# A nanobody against a PrtN family protein

The nanobody in this study covered two helical stretches of a pyocin activator PrtN family protein from Pseudomonadota, together with neighbouring loops and strands. The surface was largely aliphatic, bordered by charged side chains and accessible backbone.

Target sequence: MSISLREAFLDAILDGTLGKGLLVTRQEVIALFPGFSENYKKVFLSNSEMSTATHSPTYKKFTQRVSDGIYRVHPQVLVERLSEREQQLAG

Starting nanobody: QLQLVESGGGLVQAGGSLRLSCTASGSARYMGWFRQGPGKEREFVAVISTRDGSTYYVDSVKGRFTISRDNAKNTLYLQMNSLKSEDTAVYYCAAFGSGGGGYRLYWGKGTRVTVSS

In silico complex, binder last:
Amino acid sequence: MSISLREAFLDAILDGTLGKGLLVTRQEVIALFPGFSENYKKVFLSNSEMSTATHSPTYKKFTQRVSDGIYRVHPQVLVERLSEREQQLAG
Amino acid sequence: QLQLVESGGGLVQAGGSLRLSCTASGSARYMGWFRQGPGKEREFVAVISTRDGSTYYVDSVKGRFTISRDNAKNTLYLQMNSLKSEDTAVYYCAAFGSGGGGYRLYWGKGTRVTVSS
Repeated sequence: MSISLREAFLDAILDGTLGKGLLVTRQEVIALFPGFSENYKKVFLSNSEMSTATHSPTYKKFTQRVSDGIYRVHPQVLVERLSEREQQLAG
Repeated sequence: QLQLVESGGGLVQAGGSLRLSCTASGSARYMGWFRQGPGKEREFVAVISTRDGSTYYVDSVKGRFTISRDNAKNTLYLQMNSLKSEDTAVYYCAAFGSGGGGYRLYWGKGTRVTVSS
């Protein structure tokens, strides 16, 4: 069973092993997920950044840059991930 | 099982204030408020991280709403000031992330807030 970087990332936040509050760093993503390519990890947070006009999350866009290398994760995507996991467990 | 019970909803004039409460039987990494307006999807309003107390709000409520938590009473609050008709919704308390209840998502039954002009 393979898990996407998105899934692994959100699960780590939910289980408390990643992030402070809702803030995560690029360096944390690079360091924590050894099963993914370095190039993918380096750009994961920036490639997931929400539109600056709306700050409304989508499945693929759910971070907001706070400062260089530091992003906030939108809480709505954490809730959506939990719903996905419940469906996956129920089969 | 983590149980959440909201209270404090009601009818209020635009510009007025309400304080919502949510009593919880346990805790989670995050506790927060979501709302569902007429004909709309449930949307994020405010969240607090129980580990460090940090908060985050949807842009439309910043400066008007304040989320807080009383650890001794295990109660989450949402102080809503300067209410607008667009704030009319059923407000749901939520608890999610690691803590008392594991990797589960817990919702209260909701409390209705109606803002009249």

All structures and binding outcomes described here were computed, not measured. Numbering is sequential along each chain and follows no antibody scheme.

Initially, binder Tyr30, Phe96, Leu105 and Trp107 covered a patch formed by target Ile13, Leu22, Leu78, Val79 and Leu82. Binder Arg29 reached the loop after target Asp15, while binder Tyr56 lay against target Pro75. Each variant carried one replacement and was compared with the reference, the best design up to that point.

## Tyr103 to Ser

Replacing binder Tyr103 with Ser was predicted to improve binding. Tyrosine had rested against target Leu14, Asp15 and Arg85. Serine still touched Leu14 and formed hydrogen bonds to its backbone and to Asp15, suggesting that a small hydroxyl side chain suited this helix end. The variant became the reference.

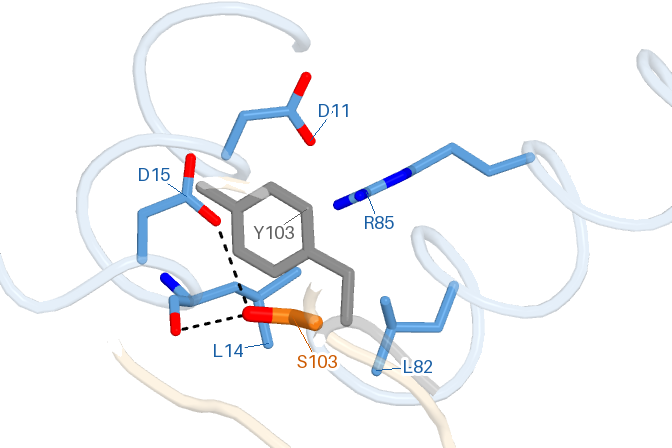
Tyr103 (gray) to Ser (orange), with target residues including Leu14, Asp15 and Arg85 in blue. Only one of the repeated predictions is pictured each time, with dashes for its possible hydrogen bonds; the discussion ignores those that don't recur across predictions.

## Asp52 to Gln

The predicted effect of Asp52 to Gln was negative. Aspartate had only grazed target Lys20 and Gly21. Glutamine settled against Lys20, but binder Arg29 lost its hydrogen bonds to the target backbone, which probably outweighed the new contact. Asp52 was kept.

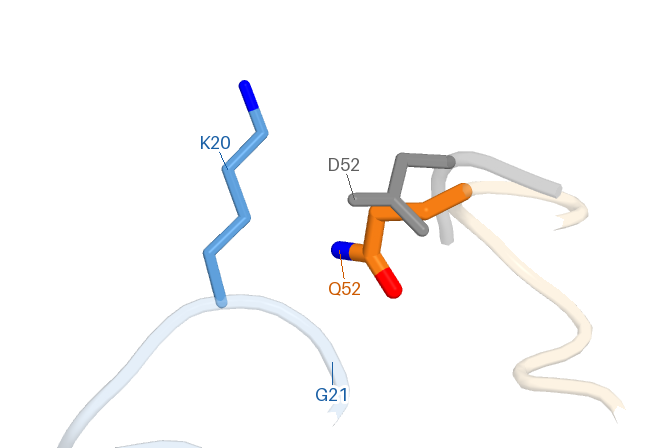
Asp52 to Gln beside target Lys20 and Gly21.

## Gly97 to Phe

Gly97 to Phe was predicted to impair binding severely. Glycine had lain just within reach of target Leu14 and Leu82, perhaps leaving no room for a ring. The variant could not be placed reliably on the target and was dropped.

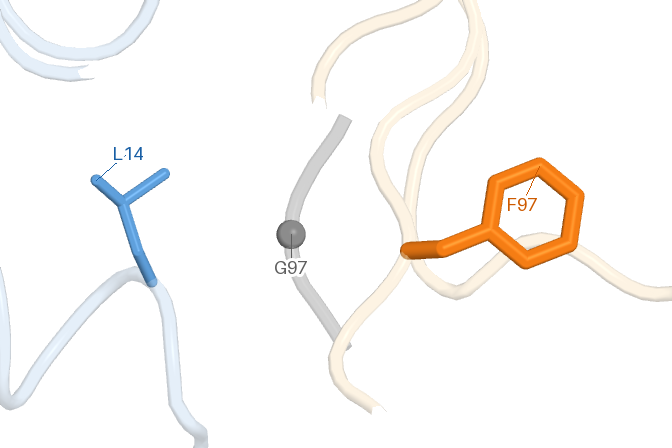
Gly97 to Phe, overlaid on the reference pose near target Leu14.

## Arg29 to Tyr

Changing Arg29 to Tyr had a strongly negative predicted effect. Arginine had lain against target Gly16 and hydrogen-bonded to the backbone of Ile13, Leu18 and Gly19. A phenol presumably could not reproduce that network, although no dependable binding geometry emerged to show this. Arginine stayed.

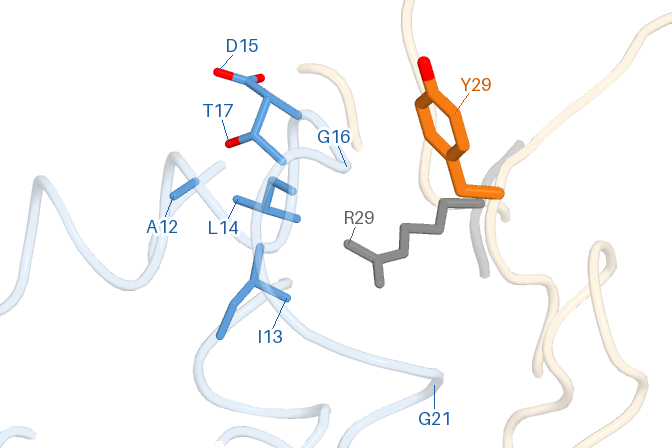
Arg29 to Tyr, overlaid on the reference pose near target Ile13 and Gly16.

## Gly97 to Val

Valine in place of Gly97 was predicted to diminish binding greatly, and was not kept. The position of the nanobody again became uncertain. Even a modest branched side chain may have crowded target Leu14 and Leu82, or the binder loop may have needed glycine's conformational freedom.

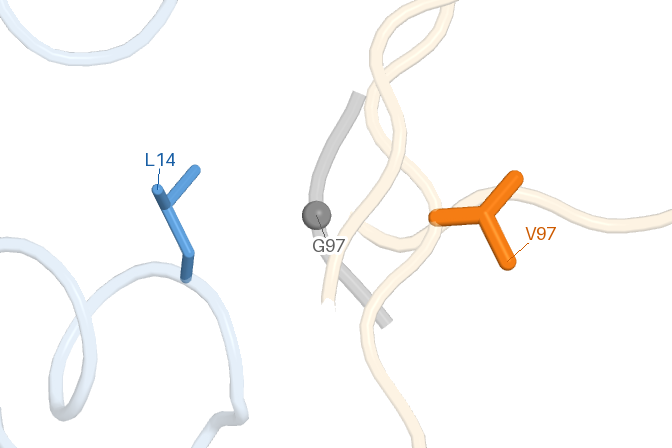
Gly97 to Val, superimposed on the reference pose beside target Leu14.

## Arg29 to Ser

For Arg29 to Ser, the predicted effect was large and negative. Serine merely brushed target Leu14 and seemed too short to reach the backbone that arginine had bound. Binder Asp52 gained contact with target Lys20, but binder Arg51 lost its hydrogen bond to target Gly16. The reference stood.

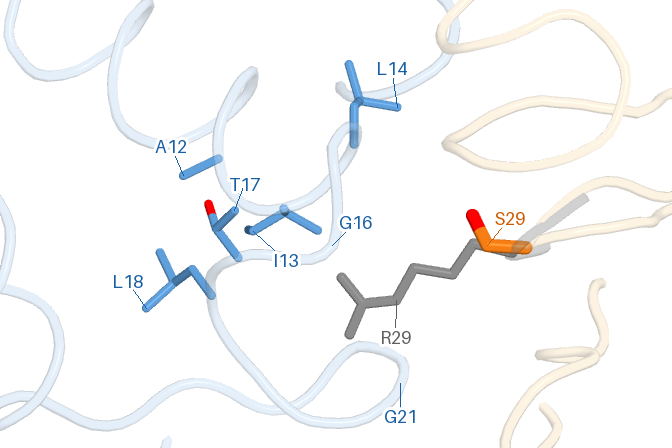
Arg29 to Ser with target Ile13, Leu14, Gly16 and Leu18.

## Phe96 to Met

Phe96 to Met was predicted to impair binding. The ring had covered target Leu78 and Val79, whereas methionine met Val79 and Leu82, and binder Ser103 no longer nestled against target Leu14. A flexible chain apparently fitted this patch less well, and phenylalanine was retained.

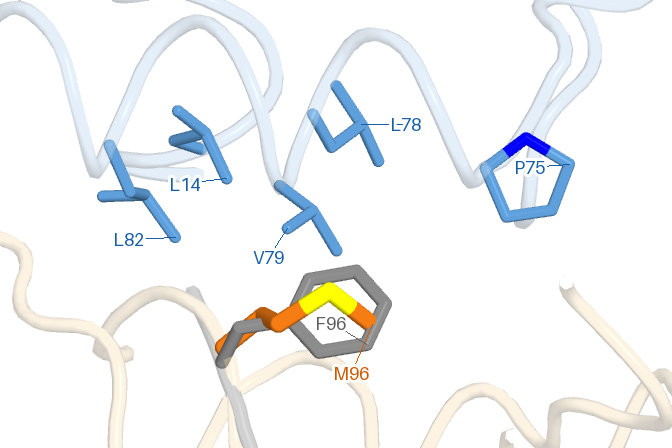
Phe96 to Met among target Leu78, Val79 and Leu82.

## Arg29 to Leu

Replacing Arg29 with Leu was predicted to diminish binding sharply. Leucine, whose side chain cannot donate hydrogen bonds, made only glancing contact with target Ile13, Leu14 and Gly16. Hydrophobic bulk seemed a poor substitute for arginine's bonds to the backbone, and the variant was discarded.

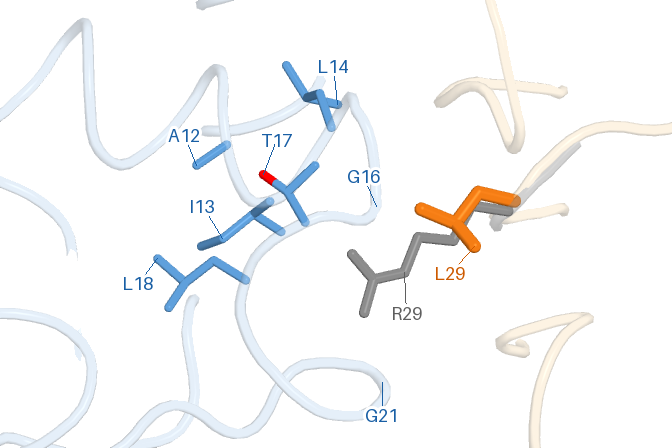
Arg29 to Leu near target Ile13, Leu14 and Gly16.

## Ser98 to Phe

Ser98 to Phe had a strongly negative predicted effect and was not adopted. The main-chain hydrogen bond with target Leu14 survived, but binder Arg29 lost its bond to target Leu18, and binder Ser103 its close fit against Leu14. The ring may have disturbed its neighbours, though these changes hardly explained so large a penalty.

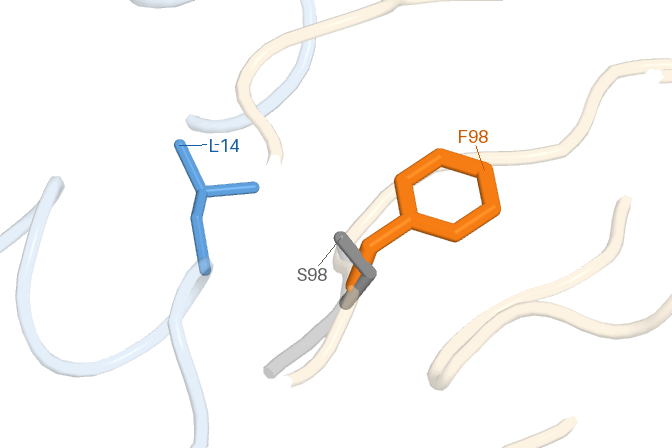
Ser98 to Phe beside target Leu14.

## Gly99 to Ile

Gly99 to Ile was predicted to boost binding. Glycine had skimmed target Asp15, and isoleucine made no persistent target contact. Elsewhere, binder Phe34 gained contact with target Gln76, and binder Ser98 with Asp15, while binder Arg29 lost its bond to target Leu18 and binder Val47 parted from target Pro75.

The contacts offered no clear explanation, but isoleucine may have restricted the binder loop to a useful shape. This variant, carrying Ser103 and Ile99, became the reference.

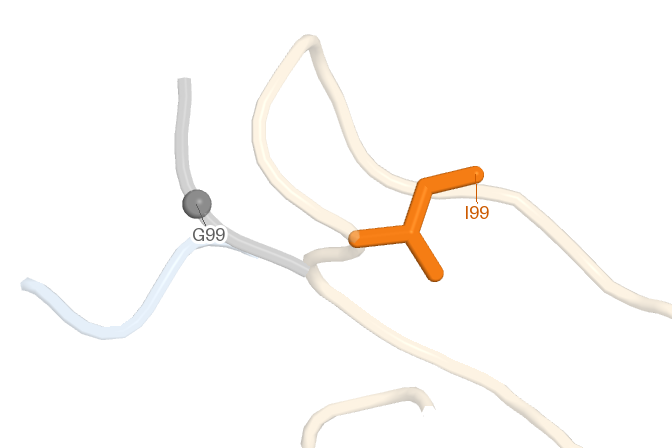
Gly99 to Ile, with the earlier binder overlaid on the new pose and no target residue near enough to draw.

## Arg29 to Asn

Asparagine in place of Arg29 was predicted to impair binding greatly. Hydrogen bonds to the backbone of target Ile13 and Gly19 gave way to faint contacts with Ile13, Leu14 and Gly16, and binder Tyr30 also lost Ile13. Polarity without arginine's reach or charge appeared insufficient, and the reference was unchanged.

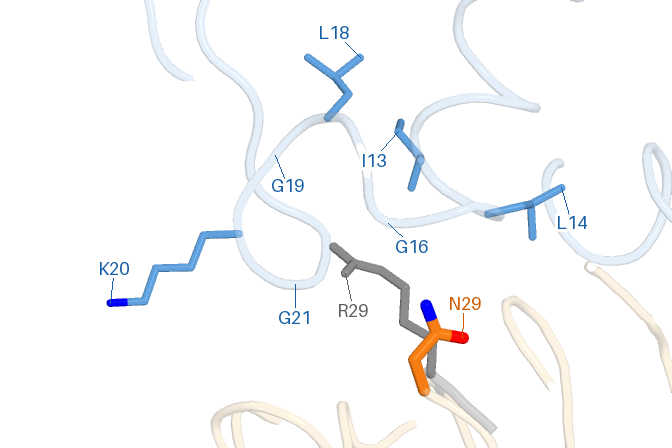
Arg29 to Asn with target Ile13, Gly16 and Gly19.

## Phe96 to Leu

The predicted effect of Phe96 to Leu was strongly negative. Leucine met target Leu14 instead of Leu78 and Val79. Hydrogen bonds from binder Arg29 to target Ile13 and from binder Tyr56 to target Gln64 also disappeared, suggesting that the ring helped seat the wider interface. Phe96 stayed.

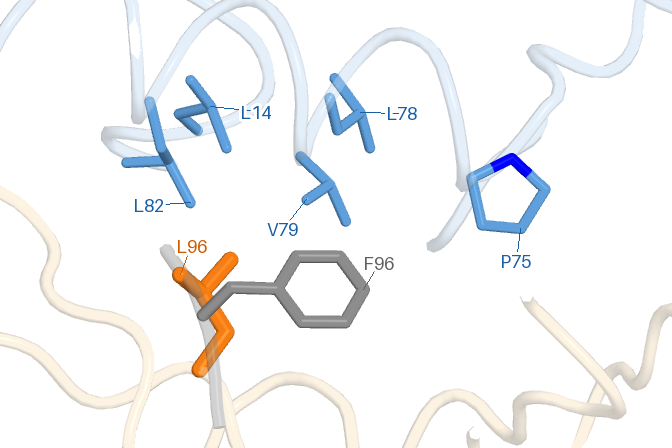
Phe96 to Leu among target Leu14, Leu78 and Val79.

## Arg104 to Phe

Arg104 to Phe was predicted to diminish binding and was set aside. Arginine had formed a salt bridge with target Glu86 in the starting design, but in the reference it only grazed Glu86 and Leu82. Phenylalanine kept just the marginal Leu82 contact, and binder Tyr30 lost target Ile13. Even a loose charge attraction may have been useful.

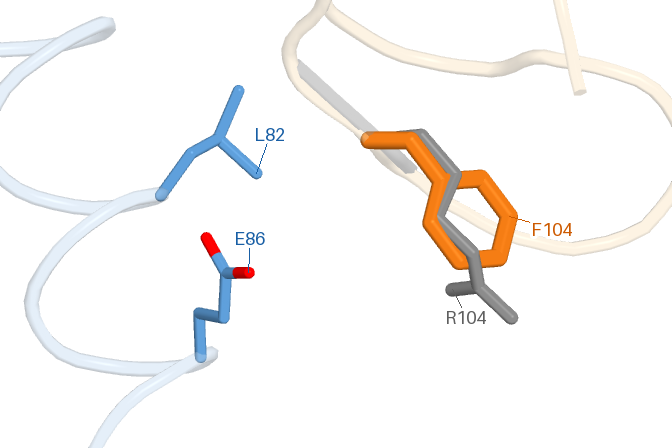
Arg104 to Phe near target Leu82 and Glu86.

## Ser103 to Tyr

Returning Ser103 to Tyr was predicted to impair binding severely. Tyrosine touched target Asp11, Asp15, Leu82 and Arg85 and hydrogen-bonded to Asp15, but lacked serine's bonds to the Leu14 and Asp15 backbone. Binder Arg29 and Tyr30 also lost their hold on target Ile13. Broader contact apparently did not compensate, and serine remained.

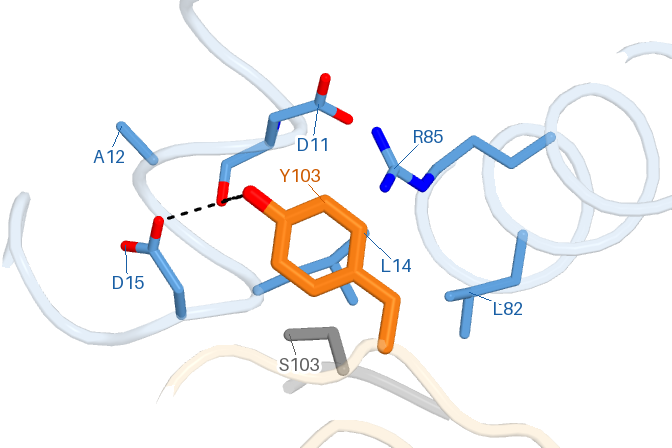
Ser103 to Tyr with target Asp11, Leu14, Asp15, Leu82 and Arg85.

## Ser98 to Arg

The predicted effect of Ser98 to Arg was essentially neutral. Arginine preserved the main-chain bond with target Leu14 and the contact with Asp15, while binder Arg29 regained its bond to target Leu18. Size alone was therefore unlikely to explain the result with phenylalanine. The reference kept Ser98.

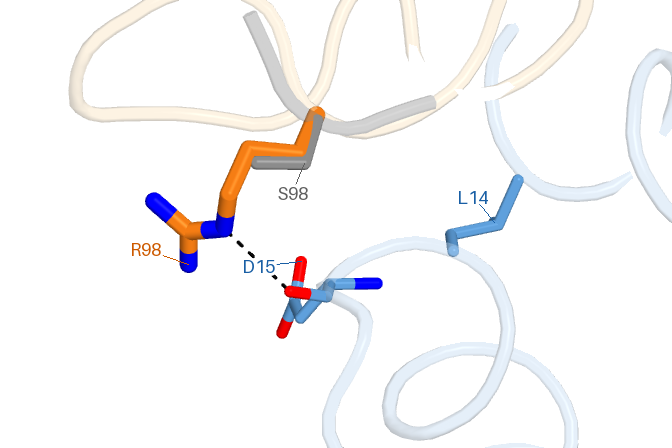
Ser98 to Arg beside target Leu14 and Asp15.

## Gly97 to Tyr

Gly97 to Tyr was predicted to diminish binding greatly. Where glycine had fitted beside target Leu14 and Leu82, tyrosine yielded no trustworthy arrangement of the complex. As with phenylalanine and valine, crowding or backbone strain was a plausible cause, and glycine was retained.

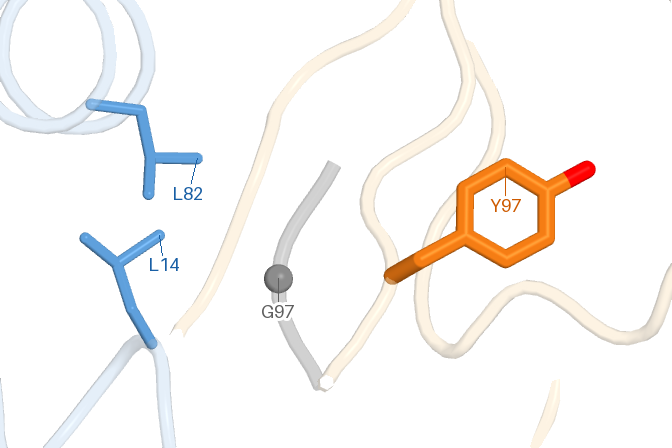
Gly97 to Tyr, overlaid on the reference pose near target Leu14 and Leu82.

## Leu105 to Asp

Replacing Leu105 with Asp had a large negative predicted effect. Leucine had lain against target Val79 and Leu82, where a carboxylate would probably shed water without finding a polar partner. The modelled placement was too uncertain to confirm this, and the variant was dropped.

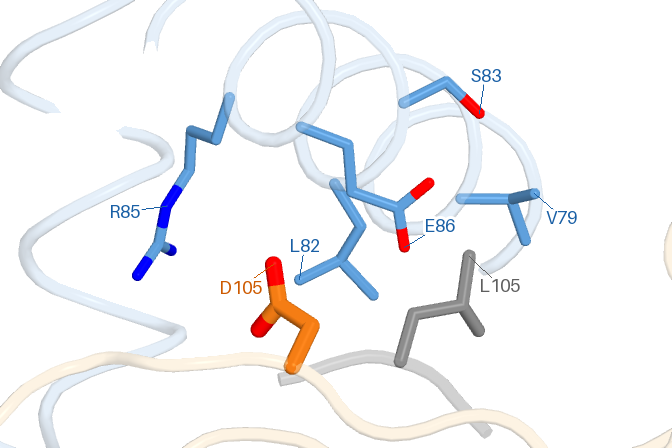
Leu105 to Asp near target Val79, Leu82 and Glu86.

## Arg29 to Ser alongside Ile99

With Ile99 now in the binder, Arg29 to Ser was again predicted to impair binding greatly. Serine scarcely reached target Leu14, the bonds to Ile13 and Gly19 vanished, and binder Tyr30 lost target Ile13 and Leu78. Gains elsewhere, including binder Phe96 against target Leu82, apparently could not compensate. Arginine was kept.

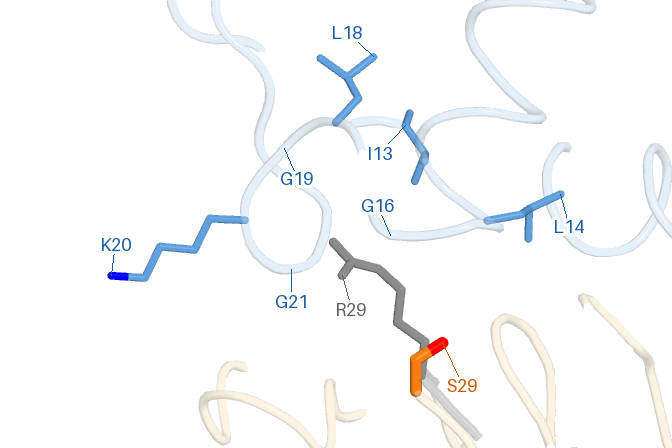
Arg29 to Ser with target Ile13, Leu14 and Gly19.

## Tyr56 to Arg

For Tyr56 to Arg, the predicted effect was strongly negative. Tyrosine had contacted target Leu22, Arg72 and Pro75 and hydrogen-bonded to Gln64. Arginine kept only Leu22 and Arg72, bringing its positive charge close to the latter. Repulsion and lost contacts probably both contributed, and tyrosine stayed.

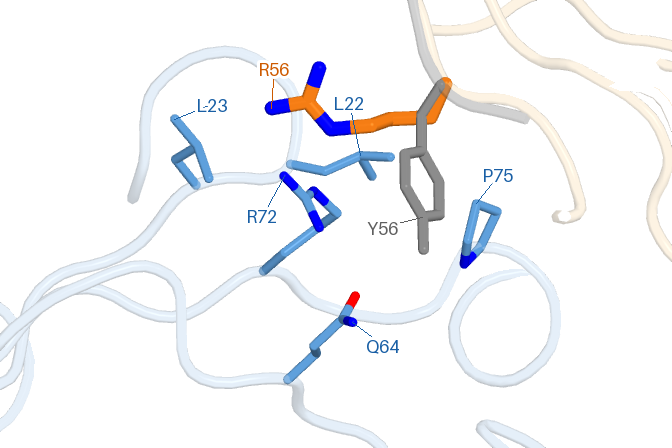
Tyr56 to Arg among target Leu22, Gln64, Arg72 and Pro75.

## What the target wants from a binder

The best design combined Tyr103 to Ser with Gly99 to Ile. Together they were predicted to improve binding greatly over the starting nanobody, and the interface was modelled with confidence.

Final nanobody: QLQLVESGGGLVQAGGSLRLSCTASGSARYMGWFRQGPGKEREFVAVISTRDGSTYYVDSVKGRFTISRDNAKNTLYLQMNSLKSEDTAVYYCAAFGSIGGGSRLYWGKGTRVTVSS

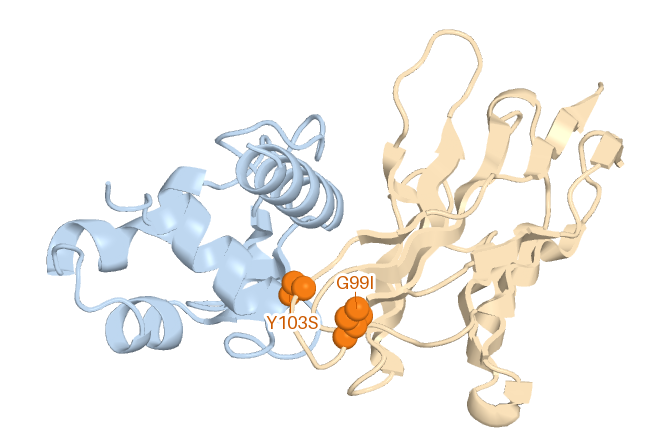
The final complex, with the target pale blue, the binder pale orange, and binder Ile99 and Ser103 as orange spheres.

The predictions favored hydrogen bonds to the target backbone from Ile13 to Gly19. At binder position 29 this meant arginine, since Tyr, Ser, Leu and Asn all carried large predicted penalties. At position 103, small, polar serine was preferred to tyrosine.

Over target Leu78, Val79 and Leu82, they favored an aromatic ring at binder position 96 and hydrophobic leucine at 105. Binder Tyr56 suited the mixed surface around target Gln64 and Pro75. Binder Tyr30, Phe34, Phe44, Arg51, Asp59 and Trp107 also formed part of the interface, but were never varied.

Binder positions with little direct contact mattered too: the predictions preferred glycine at 97 and isoleucine at 99, along with the original Asp52 and Arg104. They argued against added bulk at 97, phenylalanine at 98, a negative charge at 105 and a positive charge at 56, next to target Arg72.